How do you grip a protein surface that offers little more than alanines, prolines and valines between its polar side chains? That is the problem posed by this largely helical site on a YCII-related domain-containing protein from Ralstonia. Small nonpolar groups need a close fit, while charged ones need partners to compensate for the water they lose.

The target sequence: MLYLILFTYRAPLDVLDRVLPAHRAHLQAHYASGHFLMSGPFFPREGGGILARGESREAIEAIVARDPFVVEQLVEARVIAWAPNRRLDEVPQAWLPEAAASTRTDEDAAARPLS

The starting design, a 71-residue helical minibinder: GVEFSPKEQEAWDDAVEYSRATDDLEELEGLFDFELRITPDLSPEQRAAFEALRREQFAEVRRRQAERAAR

Co-folded model of the target and the binder:
């Protein structure tokens, strides 16, 4: 199970930019723990996303609640549980242990057993 | 050690954890600015503890940066 963390900005960009270094420190801690896989702003810059993994939605929501952007009420946050069941082979299986590999050459070796 | 309210303890714990995770001085500065902003009622002793942690973690990041530049 993965989690999509979606931020909608609720403050002007200059306010967000002043808090951005603290937000990045929060991101770095959760990259270091392995909870966060990738993140970045939307284009246009009206929000941002984080792709995460964890034990439950509640665990991810607890992490998000500590984000400086959320604590200072600069964003609305939405957490979506997402169960990818297919992946391109270049996407690490460790990120998606339940997803069947799909390649242009050899996707069946990594497929889930039929049982 | 210095005792904190539950909210102050969370800010302290986050300061310790997040400062160890980053090698970016701008992120460190922002982290401590944020944690102190959300804990406005710290006593002088509690504030001194945060400032001591800040100095220690800045020195650690500078040390790691110097090690990378020397390779």
């Amino acid at each position: 199970m993965l989690y999509l963390i979606l931020f909608t900005y609720r403050a002007p960009l200059d306010v967000l930019d002043r808090v951005l270094p603290a937000h990045r420190a929060h991101l770095q801690a959760h990259y270091a723990s392995g909870h966060f896989l990738m993140s970045g702003p939307f284009f246009p810059r009206e929000g941002g996303g984080i792709l995460a993994r964890g034990e439950s939605r509640e665990a991810i929501e607890a992490i998000v609640a500590r984000d400086p952007f959320v604590v200072e009420q600069l964003v609305e946050a939405r957490v979506i549980a997402w169960a990818p069941n297919r992946r391109l082979d270049e996407v690490p299986q460790a990120w998606l242990p339940e997803a069947a590999a799909s390649t242009r050459t050899d996707e069946d070796a990594a497929a889930r057993p039929l049982s | 050690g210095v005792e904190f309210s539950p909210k102050e303890q969370e800010a302290w714990d986050d300061a310790v954890e997040y400062s160890r995770a980053t090698d970016d001085l701008e992120e460190l500065e922002g982290l401590f600015d944020f944690e102190l902003r959300i804990t406005p009622d710290l006593s002088p002793e509690q504030r001194a503890a945060f400032e001591a942690l800040r100095r220690e973690q800045f020195a650690e990041v500078r040390r790691r940066q110097a090690e990378r530049a020397a390779r």

All structures here are computed, so every effect on binding is a prediction rather than a measurement. Each mutant is made from the best design so far, called the reference, and compared with it.

## Mutant 1

Q: Does E10R+E17R+F34A+F50Y make this binder stickier to the target?

A: No, it is predicted to be far less sticky, with no reliable bound arrangement. Binder Glu10, on helix 1, forms a salt bridge with target Arg66, so arginine here would bring like charges together. Binder Phe34, on helix 2, rests against target Ala22, Pro68, Val71 and Glu72, and alanine removes its whole ring. Either change could be costly. Binder positions 17 and 50 have no steady contacts to lose.

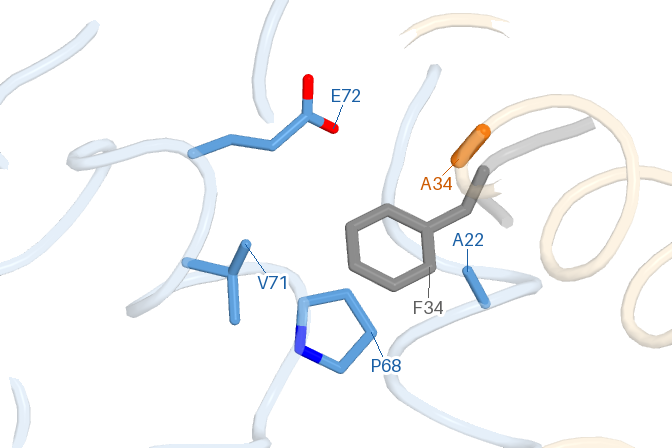
F34A overlaid on the reference pose near target Ala22, Pro68, Val71 and Glu72, with the old side chain gray, the new one orange and target residues blue. In every panel, a dashed line is a polar contact in that particular model; some don't hold up in repeat predictions, and the text doesn't count them.

## Mutant 2

Q: If only gains in binding make the cut, does E27D qualify?

A: It qualifies; predicted binding goes up. On binder helix 2, Glu27 lies against target Arg24. Aspartate, one methylene shorter, keeps that contact, forms a salt bridge with the arginine and also meets target Pro21. Binder Leu31 now reaches target Ala25 as well, suggesting that the shorter acid lets the helix sit more snugly. E27D joins the reference.

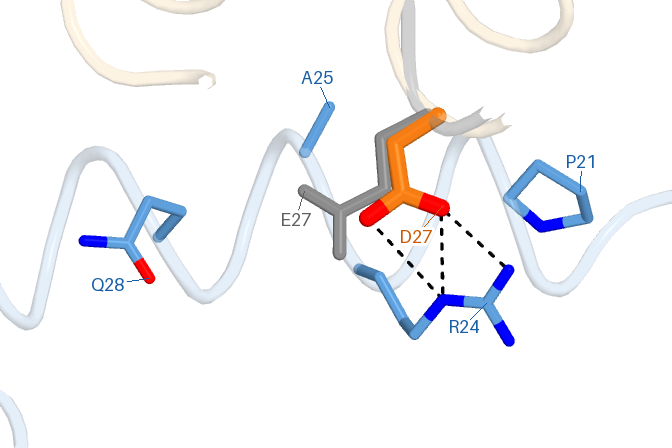
E27D with target Pro21, Arg24, Ala25 and Gln28.

## Mutant 3

Q: Is E10W+E26M+L31A+F34I an improvement or a regression?

A: A large regression in predicted binding, with no dependable pose. In the reference, binder Glu10 and Glu26 pair with target Arg66 and Arg24, respectively, and their replacements carry no charge. L31A cuts back the side chain touching target Ala25, while F34I removes the aromatic ring. The damage cannot be assigned to any one mutation.

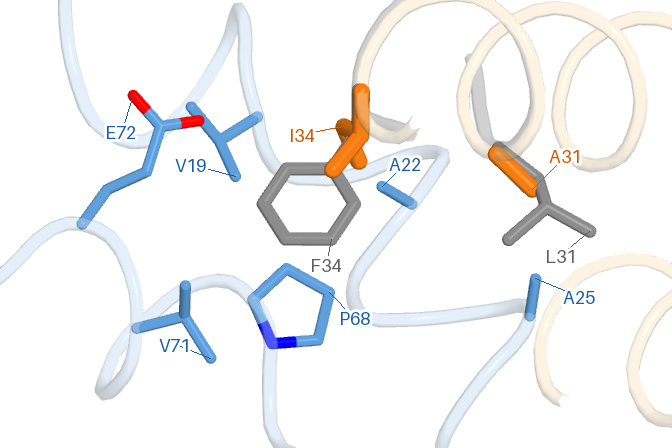
F34I+L31A overlaid on the reference pose, near target Ala22, Ala25, Pro68 and Val71.

## Mutant 4

Q: Does E10R+E17A+D27E+F34M improve complementarity at the interface?

A: No, modelled binding worsens sharply, and the binder's placement becomes uncertain. E10R again offers a positive charge to target Arg66, D27E undoes the earlier gain, and F34M trades a rigid ring for a flexible chain. Binder Glu17 only grazes target Ala29 and His30, making its loss a less likely culprit.

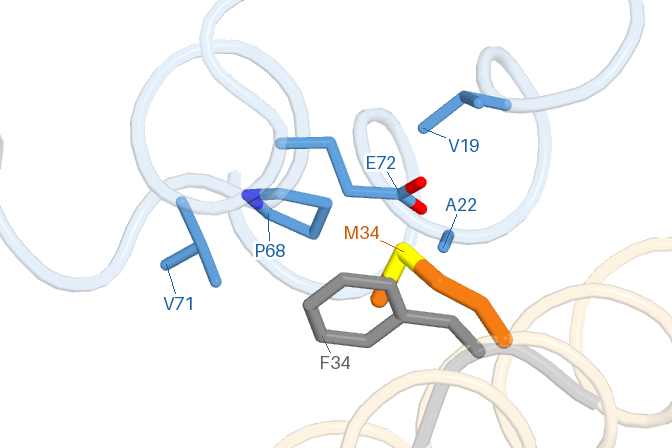
F34M on the reference pose, beside target Ala22, Pro68, Val71 and Glu72.

## Mutant 5

Q: Up, down or flat: where does binding go after D27F?

A: Down, and far down in the prediction. Phenylalanine cannot replace the salt bridge from binder Asp27 to target Arg24, and it needs much more room beside target Pro21. Lost charge and crowding are both plausible, but there is no trustworthy complex to tell them apart.

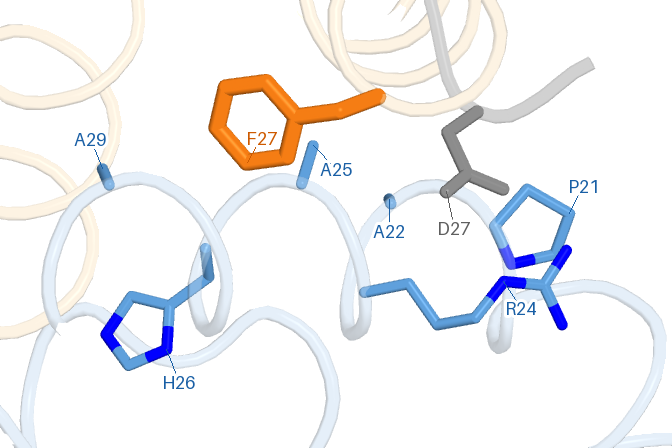
D27F superimposed on the reference pose, with target Pro21, Arg24 and Ala25.

## Mutant 6

Q: Tighter or looser binding after F34E?

A: Much looser, by prediction, and no clear binding mode emerges. This isolates binder Phe34. Its ring covers the nonpolar patch of target Ala22, Pro68 and Val71, where a carboxylate would probably shed water without finding a partner. Neighboring target Glu72 could repel it too.

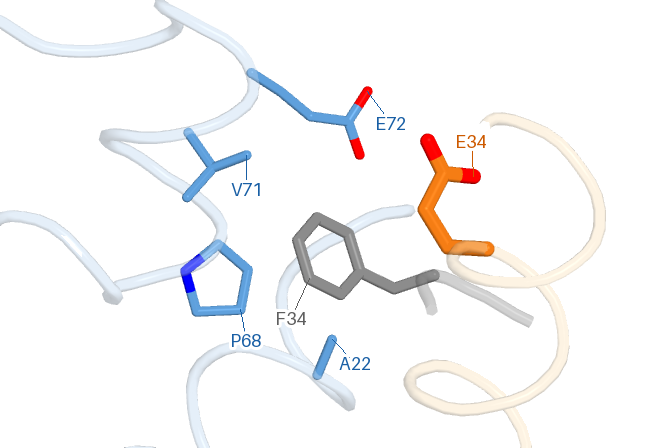
F34E placed on the reference pose, among target Ala22, Pro68, Val71 and Glu72.

## Mutant 7

Q: Does F34L make the binder stickier?

A: No, it is expected to be far less sticky. Leucine keeps binder position 34 hydrophobic, yet the model no longer settles on a complex. Greasiness alone is apparently insufficient: the broad, flat ring may span the patch from target Ala22 to Val71 in a way that a smaller, forked side chain cannot.

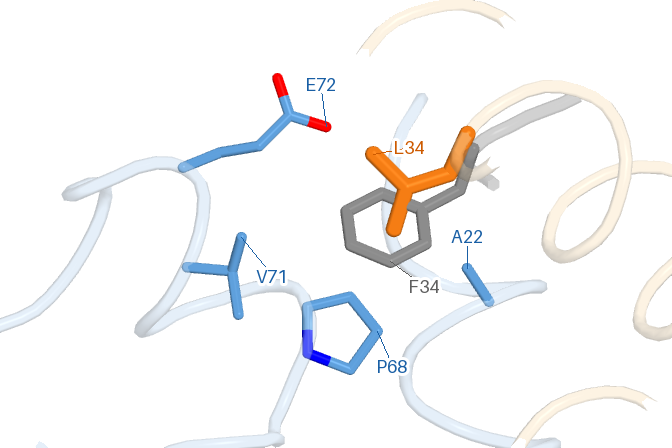
F34L on the reference pose, facing target Ala22, Pro68, Val71 and Glu72.

## Mutant 8

Q: With budget only for stronger binders, does E10A+D23S+D27E+F50H qualify?

A: It doesn't; computed binding falls steeply and the pose is unresolved. Binder Asp23, in a loop, and Phe50, on helix 3, make no lasting target contact. D27E restores the less favored starting residue, while E10A removes a salt bridge to target Arg66. Weakening charge pairs on both contacting helices may be too much even with binder Phe34 intact, though effects on the fold are also possible.

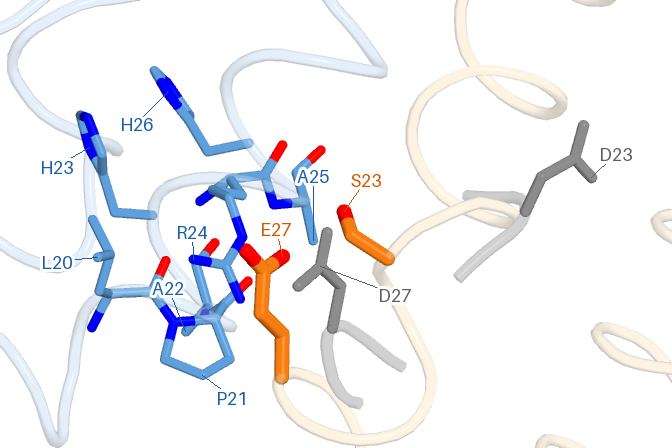
D27E+D23S overlaid on the reference pose, along target Leu20 through His26.

## Mutant 9

Q: Against the reference, is A21L+E26D+G30S+F34V an improvement or a regression?

A: A severe predicted regression, leaving no credible docking. Binder Ala21 nestles against target Gln28 and Ala29, and binder Gly30 skims target Pro21 and Ala22, so larger residues may crowd both spots. E26D shortens an acid paired with target Arg24, and F34V removes the ring. These effects cannot be separated here.

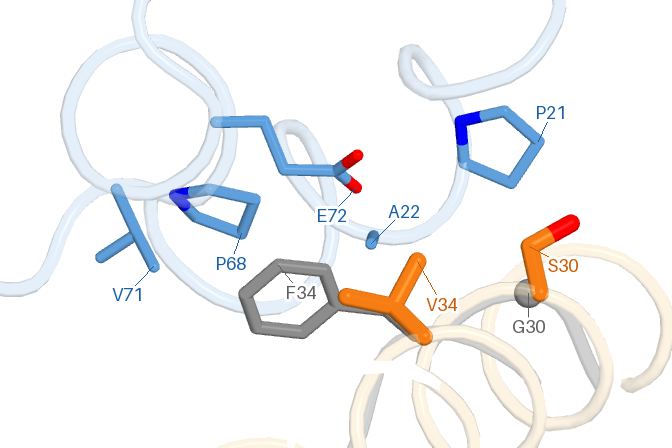
F34V+G30S on the reference pose, with target Pro21, Ala22, Pro68 and Val71.

## Mutant 10

Q: Does F34I alone improve the fit to the target?

A: No, predicted binding worsens greatly, without a well-defined complex. Isoleucine branches close to the backbone and probably cannot cover target Pro68 and Val71 as phenylalanine does. This mutation could account for the drop in mutant 3, although that does not clear its companions there.

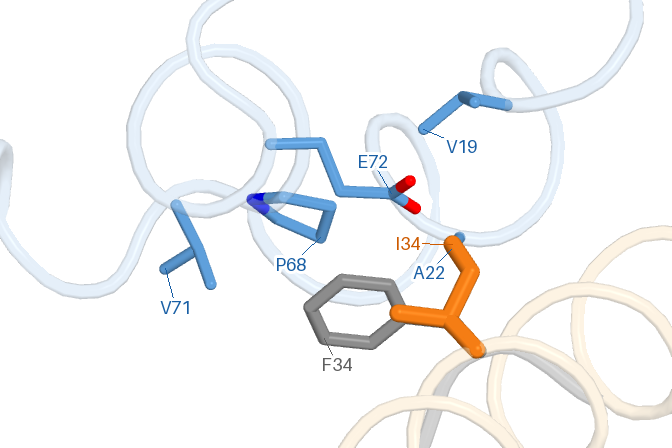
F34I superimposed on the reference pose, near target Val19, Ala22, Pro68 and Val71.

## Mutant 11

Q: Is binding up, down or flat after E10W+D14K+D27Y+L31M?

A: Far down in the model, which cannot place the binder reliably. Binder Glu10 and Asp14 pair with target Arg66, and binder Asp27 with target Arg24. All these acids disappear, and D14K reverses the charge. Lost electrostatic pairing is a likely explanation, perhaps compounded by L31M altering the fit at target Ala25.

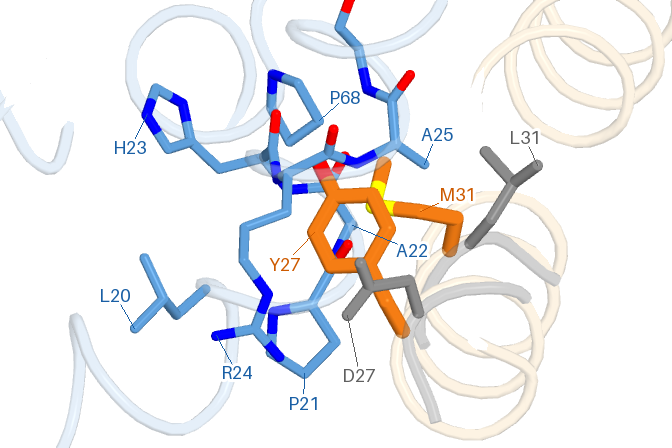
D27Y+L31M on the reference pose, beside target Pro21, Arg24, Ala25 and Pro68.

## Mutant 12

Q: Tighter or looser after Y18N+T22H+D27F+I38V?

A: Far looser, as computed, with the bound geometry in doubt. Y18N removes the binder ring lying against target Ala25, His26 and Ala29. T22H enlarges a loop residue that brushes target Ala25 and Gln28, and I38V shortens a side chain touching target Val71. Since D27F is very damaging alone, we learn little about the others.

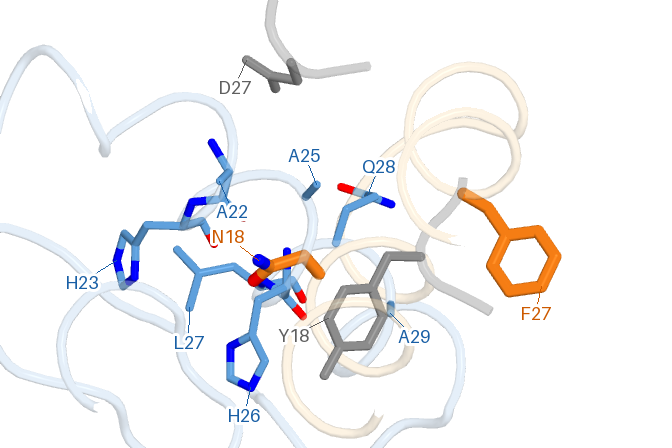
Y18N+D27F overlaid on the reference pose, with target Ala25, His26, Gln28 and Ala29.

## Mutant 13

Q: Is the binder stickier with L31Y?

A: No, it is predicted to be much less sticky, and its pose is unreliable. Binder Leu31 meets the small methyl group of target Ala25. Such a contact probably leaves little space between the helices for tyrosine's long ring and polar hydroxyl.

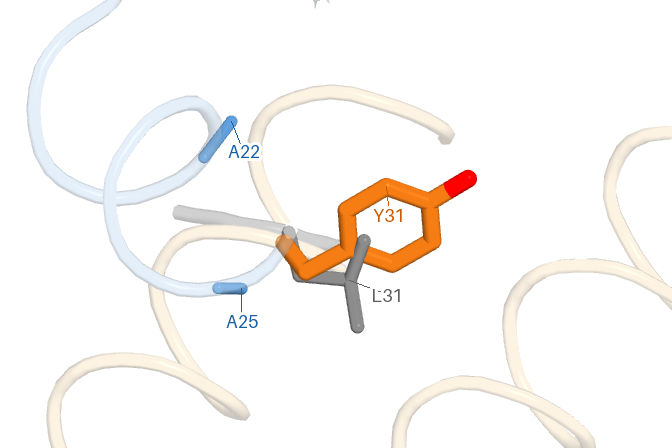
L31Y with target Ala22 and Ala25.

## Mutant 14

Q: If better binding is the price of admission, does E10D+Y18E+F34Y+R37M qualify?

A: It doesn't; predicted binding drops heavily, and no convincing complex remains. Y18E puts a charge where the binder had aromatic packing, F34Y adds a hydroxyl at a mostly nonpolar patch, and R37M removes a salt bridge to target Glu72. E10D shortens the acid facing target Arg66 but keeps its charge. Their individual costs are unknown.

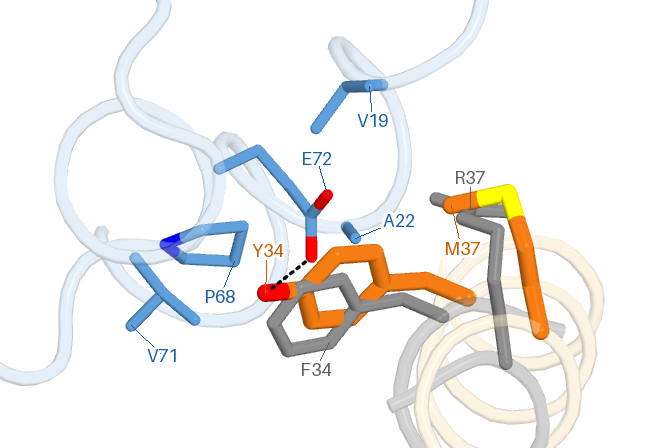
F34Y+R37M near target Ala22, Pro68, Val71 and Glu72.

## Mutant 15

Q: Is F34V by itself an improvement or a regression?

A: A major regression in modelled binding, again without a settled pose. Valine is smaller than leucine or isoleucine and presumably leaves much of the patch around target Pro68 uncovered. Together, these single mutants suggest that binder position 34 depends on phenylalanine's size and shape.

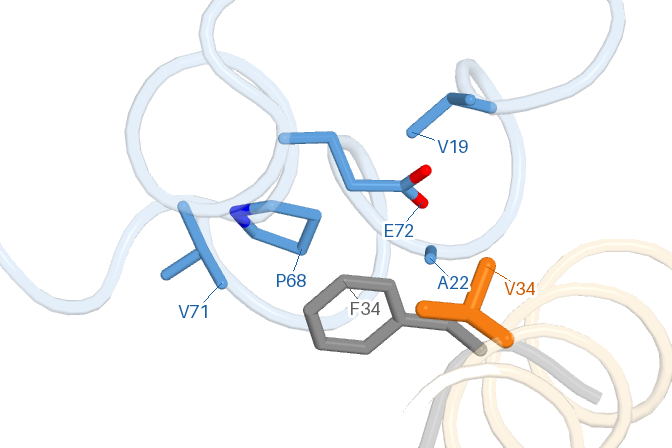
F34V placed on the reference pose, by target Ala22, Pro68, Val71 and Glu72.

## Mutant 16

Q: Does T22V+E35A improve complementarity?

A: Yes, predicted binding improves. In the binder's loop, Thr22 only brushes target Ala25 and Gln28. Valine has nearly the same shape, with a methyl replacing the hydroxyl, and sits against Ala25, although binder Tyr18 loses its own contact with that alanine. Binder position 35 has no consistent target contact before or after. The contacts therefore point toward T22V, but alanine's liking for helices could also help, and neither mutation is tested alone. Both enter the reference.

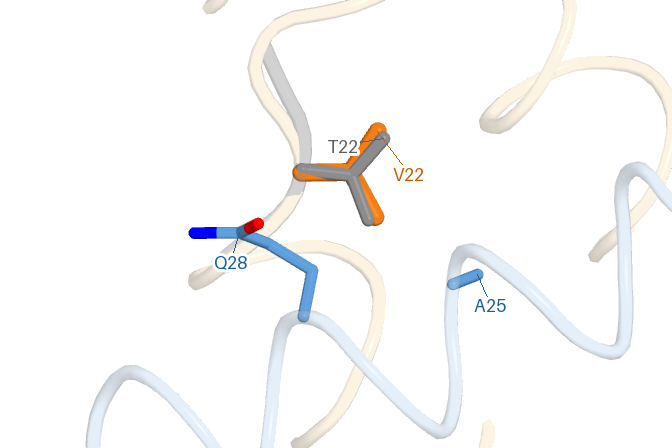
T22V with target Ala25 and Gln28.

## Mutant 17

Q: Up, down or flat after Y18F+G30A+L31I+Q65R?

A: Down by a wide predicted margin, with no secure placement on the target. Binder Tyr18, against target His26 and Ala29, loses its hydroxyl. G30A adds a methyl near target Pro21 and Ala22, and L31I shifts a branch beside target Ala25. Binder Gln65, on helix 3, has no stable target contact. The interface changes look conservative, and the contacts do not reveal which matters.

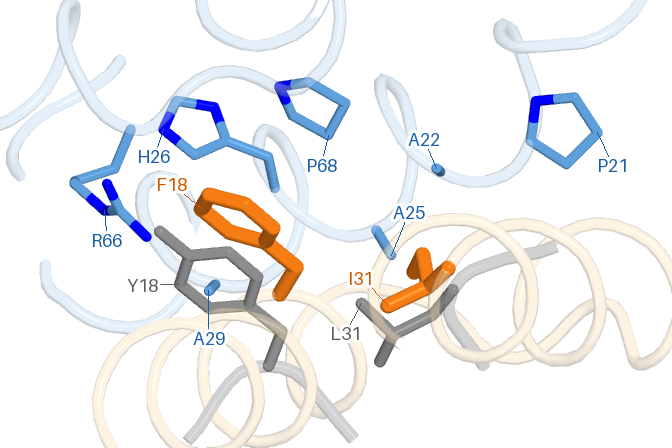
Y18F+L31I overlaid on the reference pose, near target Ala25, His26, Ala29 and Arg66.

## Mutant 18

Q: Tighter or looser binding after E10D+E17L+L31V+I38V?

A: Tighter, in the prediction. Binder Asp10 keeps the salt bridge to target Arg66. Binder Leu17 rests on target Ala29, whereas the old glutamate merely grazed target His30. On binder helix 2, Val31 only skims target Ala22 and Ala25, and Val38 meets target Glu72 instead of Val71.

Binder Tyr18, though unchanged, regains target Ala25 and forms hydrogen bonds to target His26 and the backbone of Arg66. The shorter side chains may allow a small repositioning that favors these bonds, but the credit belongs to the set. All four mutations are kept.

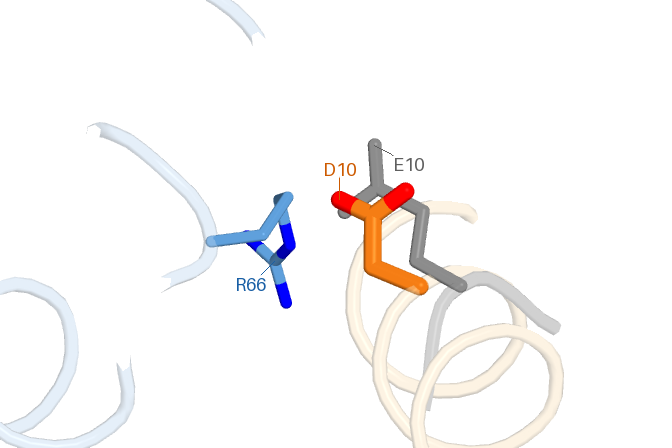
E10D with target Arg66.

## What this target wants

Mutant 18 is the best design overall, with far better predicted binding than the start. It carries E10D+E17L+T22V+E27D+L31V+E35A+I38V.

Its sequence: GVEFSPKEQDAWDDAVLYSRAVDDLEDLEGVFDFALRVTPDLSPEQRAAFEALRREQFAEVRRRQAERAAR

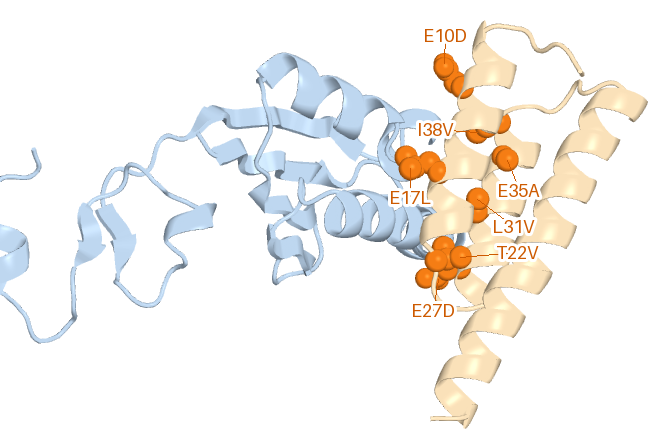
The final complex, with the target pale blue, the binder pale orange and side chains that differ from the start as orange spheres.

The predictions favor phenylalanine at binder position 34, covering target Ala22, Pro68 and Val71. They also favor matched charges: binder acids at 10 and 14 for target Arg66, binder acids at 26 and 27 for target Arg24, and binder Arg37 for target Glu72. Among these charges, the evidence is cleanest at 27, where aspartate beats glutamate.

Along target Ala25, His26 and Ala29, the favored binder combines Tyr18, for packing and hydrogen bonding, with nonpolar Leu17, Ala21 and Val22. It also keeps Gly30 and has compact valines at 31 and 38. These preferences rest mostly on combined mutations and are less certain.

The changes to avoid, by prediction, are replacing binder Phe34, even with an aliphatic hydrophobe, putting bulky aromatics at binder positions 27 or 31, and probably removing or reversing the negative charges that face the target's arginines.